Mutational analysis of a 67-residue minibinder

The target is a ribosomal protein eL8/eL30/eS12/Gadd45 domain-containing protein from Hydrogenothermaceae.

Target sequence: MEKTREIDPLQRKGGRGFYICLDCLNNKQRALKKVELSKEELLNKLEKQIINQIQLGWRSRLVKIGLEDTLMQIKKGKKGIAILAKDFSDRSKRKLFNVFNGKYFYFLTKEKLGKILGKQEVGVLFIPYNRFSLKLENLLNQYLTLKGGNSSCQN

Starting binder sequence: QRNFTKKDRKYLKEAYDEYSEEFEELFFNGTTEEMDKFLDKVKEKYPYLKENLTHDEVFEMFAKFAN

A model of the two together, with the target as the first chain:
């Protein structure tokens, strides 16, 4: 019946009597646990696909990495999305946001972004608008919304 | 980046026209490992591409065609 769909398990009732159907409670608890496992599985799948997309985009030269390359693209008038490491420094963020006013997303740390791109650390990615950036943006929106946070930020 | 000749572009376009649906599925939904196996398959079908271009050169041009 449910597959990986999110459900609302908060049906509730307050038992007036202490004796409640144990099978009903066990079924509700199993459904809640299944939904949480499905959510966790979906989050993991989305994260892996986002990583794969970043790697393919870098390999195909559709993704620019690092603050200097990002600023250069923006200075040339390129529009796009940005992906920021969660630990991207406040100083670097101020430099970026002085000139960048598009959508951006927080994803992974500098160390983790570095590892997936064969670098020690990567603080920011820039992806000019195209078919690839739209797909990546959709994946990031889904991932961040499911994780319980804001899906994107606009400067 | 290599400058592609007219002959390179002709065979790249022919191969992309034949394999575009499979390439786009892997590019948007697949893994790097699946992509490399796909590129092997394309180069087996198109000996010119196998002999004259790297996986990265074919991949980069296919990605441009898709975008």

All structures and binding effects are computed rather than measured, and may be mistaken.

1. Mutating binder Leu39 to Arg and Glu60 to Gly is predicted to weaken binding greatly relative to the starting design, the first baseline. Leu39, in helix 2, grazes target Arg59, while Glu60, in helix 4, packs against target Arg61 and forms a salt bridge with it. The variant has no reliable pose. Adding positive charge near one arginine and removing the partner of another could both contribute.

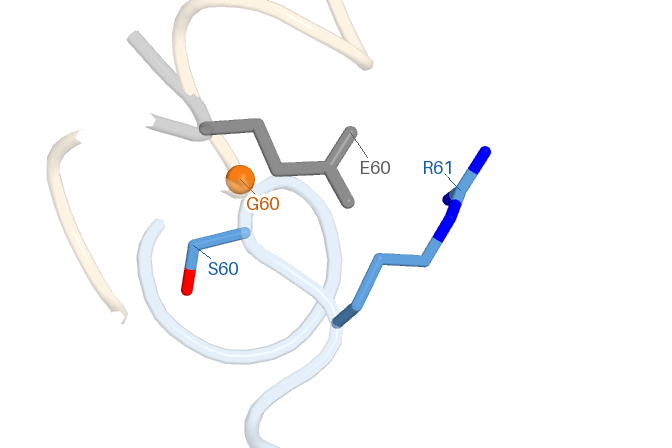
Glu60 to Gly beside target Ser60 and Arg61, with the old side chain gray, the new one orange and target residues blue. In every panel, a dashed line is a polar contact in that particular model; the description keeps to bonds found in a majority of the models.

2. Asn67 to Phe is evaluated next, and the predicted effect on binding is unfavorable. The terminal asparagine rests on target Asn130 and hydrogen-bonds to the backbone of target Phe132. Phenylalanine instead packs against target Leu62, Arg131 and Phe132. Binder Gly30 gains a backbone hydrogen bond to target Asn52, but binder Phe28 and Asn29 lose contacts with target Arg131 and Lys135, respectively. The new packing apparently does not repay these losses.

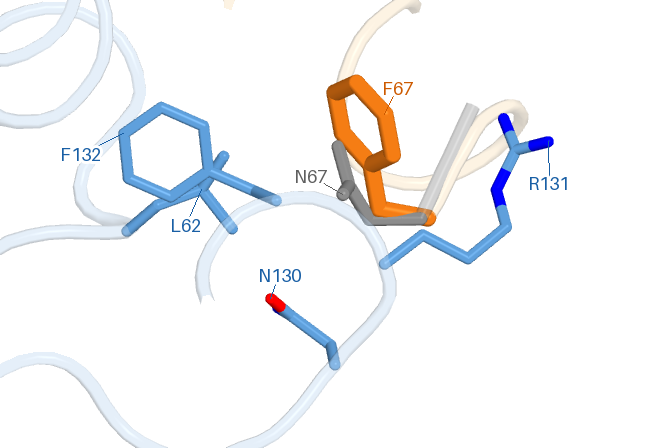
Asn67 to Phe near target Leu62, Asn130, Arg131 and Phe132, with the old binder superposed on the new pose.

3. Swapped into the baseline, Asn29 to Val and Asp56 to Lys impair modelled binding. In helix 1, Val29 trades a hydrogen bond to target Lys135 for a backbone one to target Gln49. In helix 4, Lys56 gives up a salt bridge to target Arg59 and sits close to target Arg61, against which binder Glu60 no longer packs. Charge repulsion is a plausible cause, although neither mutation is tested alone.

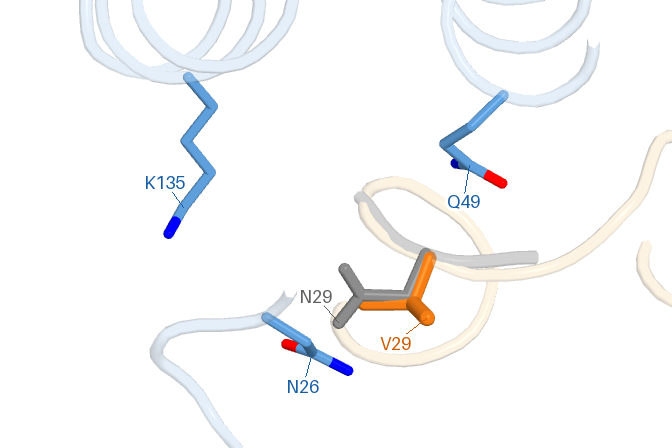
Asn29 to Val with target Asn26, Gln49 and Lys135.

4. For Phe27 to Glu with Glu60 to Tyr, the computed result is much weaker binding. Phe27, in helix 1, lies against target Leu56, Leu62 and Phe132, and its backbone hydrogen-bonds to target Gln53. No dependable pose emerges for the variant. A carboxylate probably suits this nonpolar patch poorly, and Tyr60 cannot form a salt bridge with target Arg61.

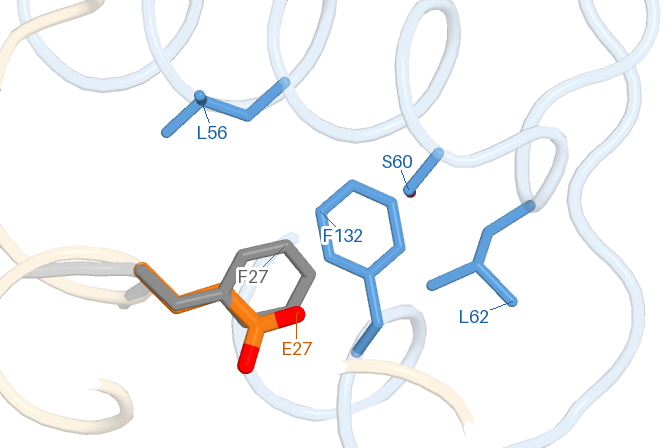
Phe27 to Glu near target Leu56, Ser60, Leu62 and Phe132, with the variant overlaid on the earlier pose.

5. The mutations Thr32 to Val and Pro47 to Lys boost predicted affinity. In helix 2, Thr32 packs on target Leu56, whereas Val32 contacts both that residue and target Gln55. Binder Met35 also settles against the leucine. Exchanging a hydroxyl for a methyl may suit this surface. Position 47, in helix 3, makes no lasting target contact in either form, but an indirect contribution remains possible. Both mutations enter the baseline.

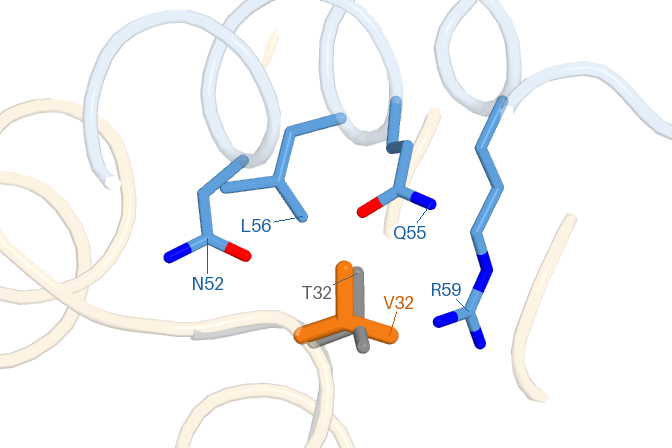
Thr32 to Val with target Asn52, Gln55, Leu56 and Arg59.

6. Gly30 to Asp with Met35 to Tyr is expected to weaken binding sharply. Gly30, in the loop after helix 1, makes a backbone hydrogen bond to target Gln49. Asp30 instead hydrogen-bonds to target Gln53 and pairs with target Lys135, while Tyr35 keeps the packing on target Leu56. However, binder Phe28 and Asn29 lose contacts with Lys135, and Phe28 loses its backbone bond to Gln49. The new salt bridge may come at the expense of its neighbours, though the tyrosine could also be responsible.

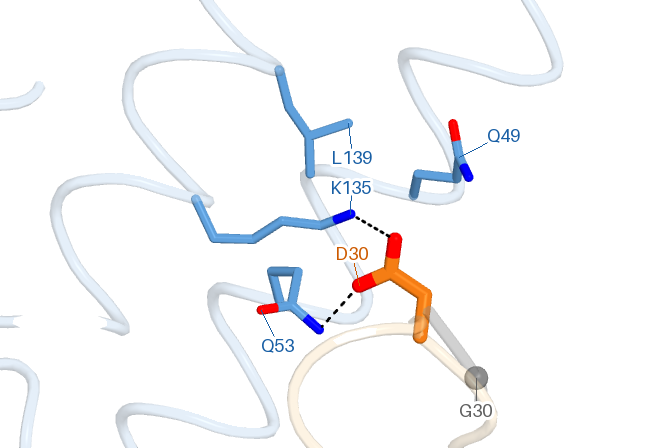
Gly30 to Asp with target Gln49, Gln53, Lys135 and Leu139.

7. Phe27 to Leu and Asp56 to Gln are assessed together, and the prediction is favorable. Leu27 no longer reaches target Leu56 but retains the contacts with target Gln53, Leu62 and Phe132. Gln56 replaces the salt bridge to target Arg59 with a hydrogen bond to that residue's backbone. Binder Val32 now packs on target Arg59, and binder Ala63 and Asn67 on target Leu62. A smaller hydrophobe might let the helices seat more closely, but the gain belongs to the pair. Both are carried forward.

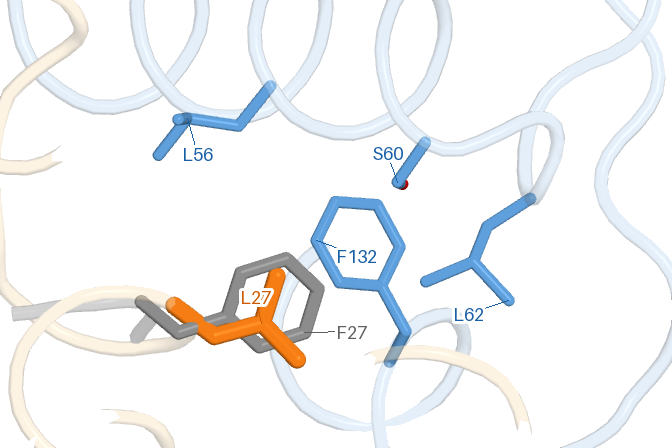
Phe27 to Leu with target Leu56, Ser60, Leu62 and Phe132.

8. Introduced into the baseline, Asp8 to Glu does not appreciably alter predicted binding. Neither side chain at this helix 1 position keeps contact with the target, and the charge is conserved. Binder Leu27 loses its backbone bond to target Gln53 at no evident cost. The baseline retains Asp8.

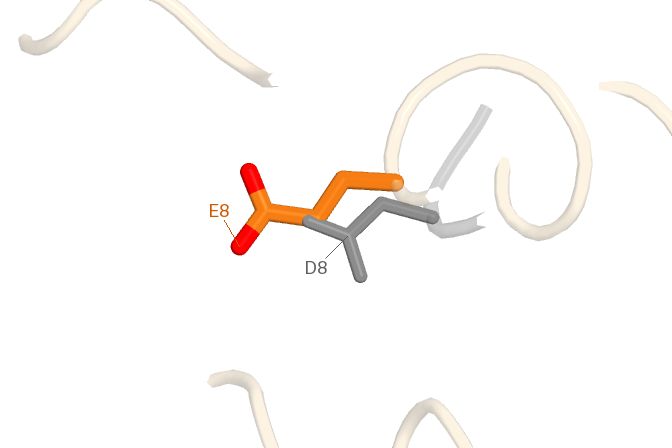
Asp8 to Glu, with no target residue near enough to be drawn.

9. The calculation for Gly30 to Leu gives far weaker binding. In this baseline, the glycine only brushes target Gln49, Asn52, Gln53 and Leu56, yet its replacement leaves no credible pose. Together with trial 6, this suggests that the loop needs the small size or backbone freedom of glycine.

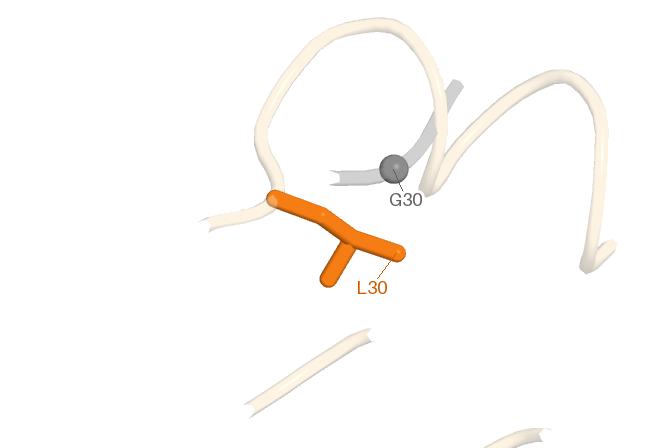
Gly30 to Leu, with no target residue within drawing range.

10. The Glu24 to Trp mutation severely compromises predicted affinity. Glu24, in helix 1, forms a salt bridge with target Arg131, and the variant cannot be placed on the target with confidence. Loss of the charge pair, the bulk of the indole, or both may account for this.

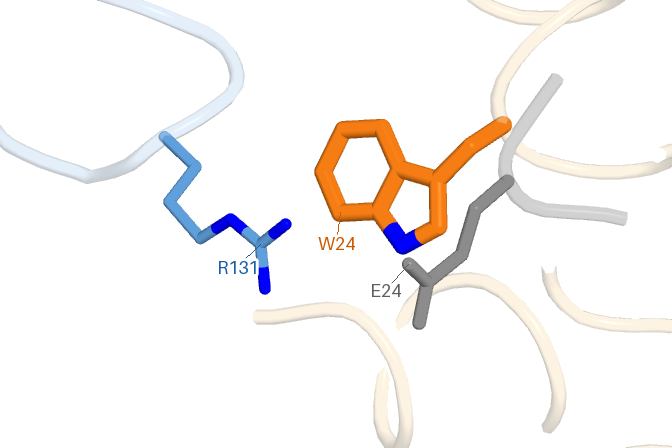
Glu24 to Trp beside target Arg131.

11. Phe28 to Gln with Asn29 to Leu greatly weakens modelled binding. Phe28, near the end of helix 1, packs against target Arg131, Phe132 and Lys135, and both binder residues hydrogen-bond to that lysine, Phe28 through its backbone. The variant lacks a reliable pose. Glutamine is probably a poor substitute for a ring that covers an aromatic residue and two long aliphatic stems, although Leu29 also removes a polar contact.

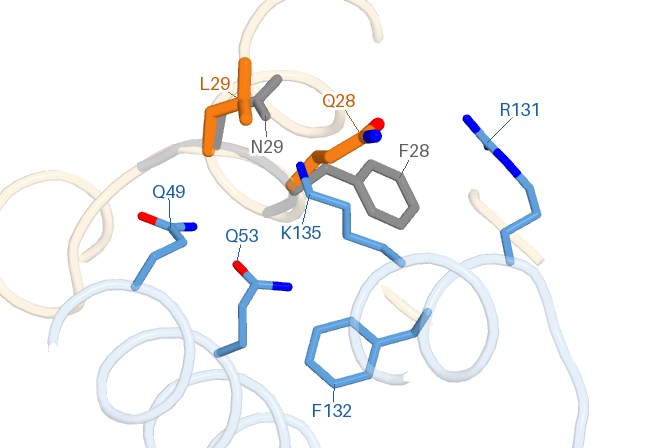
Phe28 to Gln and Asn29 to Leu near target Gln49, Gln53, Arg131, Phe132 and Lys135, with the variant superposed on the earlier pose.

12. Glu60 to Asp is evaluated, and the computed verdict is strongly unfavorable. Aspartate keeps the salt bridge to target Arg61 but no longer packs against it. Binder Leu27 and Ala63 lose contact with target Leu62, and binder Phe28 loses its backbone bond to target Lys135. Charge alone thus seems insufficient, and the extra methylene of glutamate may supply the necessary reach.

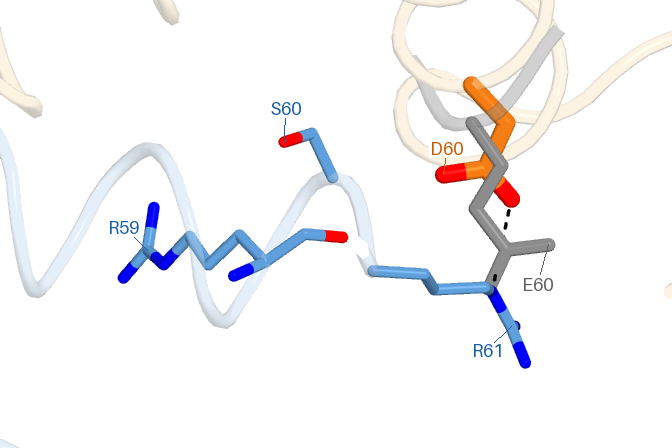
Glu60 to Asp with target Arg59, Ser60 and Arg61.

13. Placed in the baseline, Asp36 to Ser and Ala63 to Ile badly impair predicted binding. Asp36, in helix 2, forms a salt bridge with target Arg59, and Ala63, in helix 4, fits against target Leu62. No convincing pose remains. Serine removes the charge pair and the branched isoleucine may crowd the contact, but their effects cannot be separated.

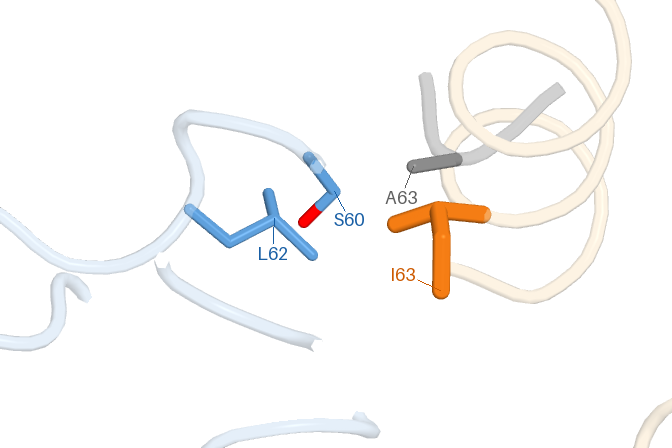
Ala63 to Ile beside target Ser60 and Leu62.

14. For Phe28 to Tyr with Ala66 to Phe, the model gives much weaker binding. Phe28 originally lies against target Arg131, Phe132 and Lys135, and the backbone of Ala66, at the end of helix 4, hydrogen-bonds to the same arginine. The variant's pose is too uncertain to interpret. Either the added hydroxyl or the added ring could overfill this region.

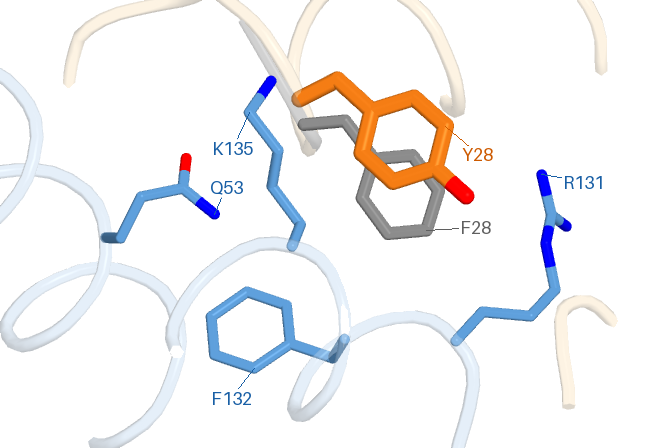
Phe28 to Tyr near target Gln53, Arg131, Phe132 and Lys135, with the variant overlaid on the earlier pose.

15. The Asn29 to Ser mutation largely spares predicted affinity. The shorter serine gives up the hydrogen bond to target Lys135 and only skims that residue and target Gln53. This bond therefore appears dispensable, which points toward the accompanying mutations, or nonpolar side chains at position 29, as the problem in trials 3 and 11. Asn29 stays in the baseline.

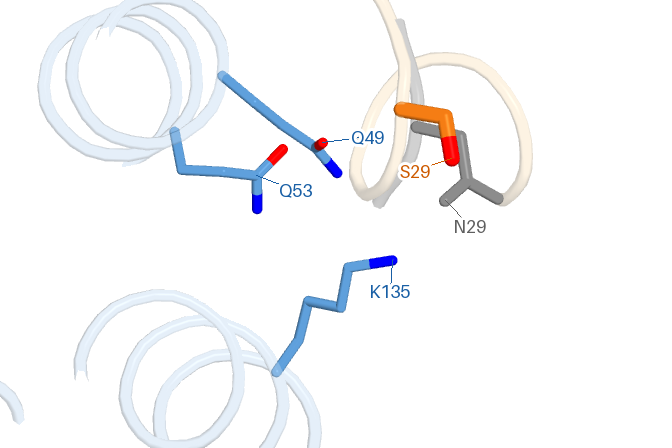
Asn29 to Ser with target Gln49, Gln53 and Lys135.

16. Ala66 to Leu is predicted to weaken binding substantially. The backbone bond to target Arg131 disappears, and leucine finds no stable target contact. Binder Gln56 gains contacts with target Arg59, but binder Leu27, Phe28 and Val32 lose interactions with target Leu62, Lys135 and Arg59, respectively. Consistent with trial 14, a bulky residue here may keep the helix end from approaching the target.

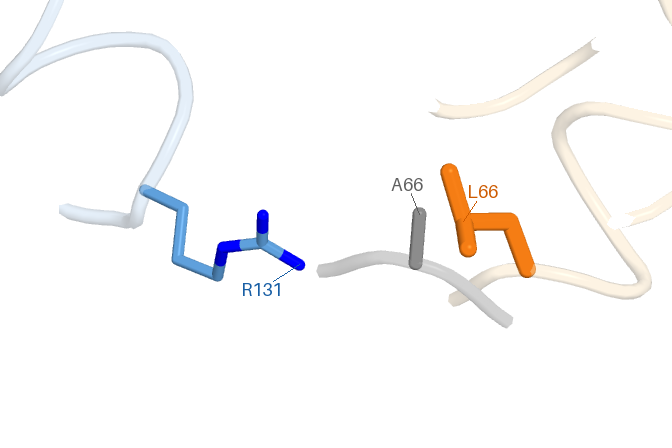
Ala66 to Leu beside target Arg131.

17. Thr31 to Asn is assessed, and the predicted effect on binding is favorable. Both side chains pack against target Asn52 from the loop before helix 2. Binder Leu27 loses its contact with target Leu62, and binder Val32 its contact with target Arg59, so the contacts do not explain the gain. Asn31 enters the baseline.

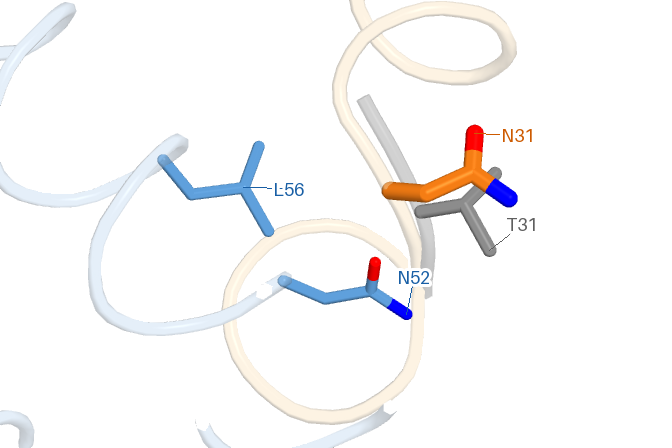
Thr31 to Asn with target Asn52 and Leu56.

The design from trial 17 is the best overall, with a confidently modelled interface and far better predicted binding than the start. It carries Phe27 to Leu, Thr31 to Asn, Thr32 to Val, Pro47 to Lys and Asp56 to Gln.

Final binder sequence: QRNFTKKDRKYLKEAYDEYSEEFEELLFNGNVEEMDKFLDKVKEKYKYLKENLTHQEVFEMFAKFAN

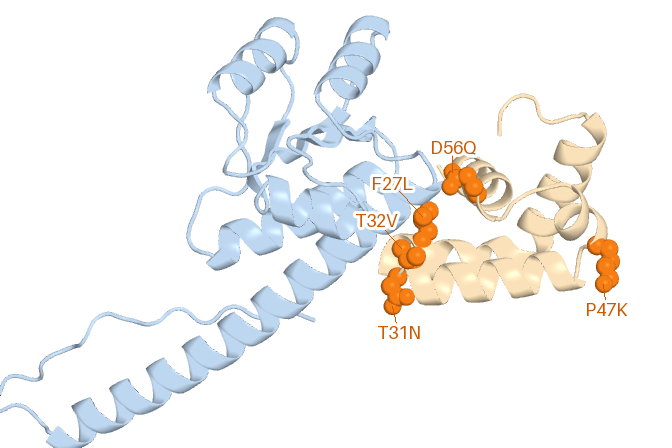
The final complex, with the target pale blue, the binder pale orange and side chains that differ from the start as orange spheres.

The predictions favor a nonpolar centre with acidic residues around it. Binder Leu27 and Phe28 cover target Phe132, while binder Val32, Met35 and the unmutated Phe59 cover target Leu56. Binder Glu24, Asp36 and Glu60 meet target Arg131, Arg59 and Arg61, respectively. At position 60, length appears to matter, and the final model shows packing there without a salt bridge.

Small residues are favored at binder positions 30 and 66, whose backbones bond to target Asn52 and Arg131, and perhaps at 63, beside target Leu62. Asparagine suits positions 31 and 67, position 29 accepts asparagine or serine, and position 56 accepts neutral glutamine. The models argue against bulk at the small positions, tryptophan at 24 and a shortened acid at 60. On the less direct evidence of paired mutations, they also disfavor polar groups at 27 and 28 and added positive charge near the target's arginines.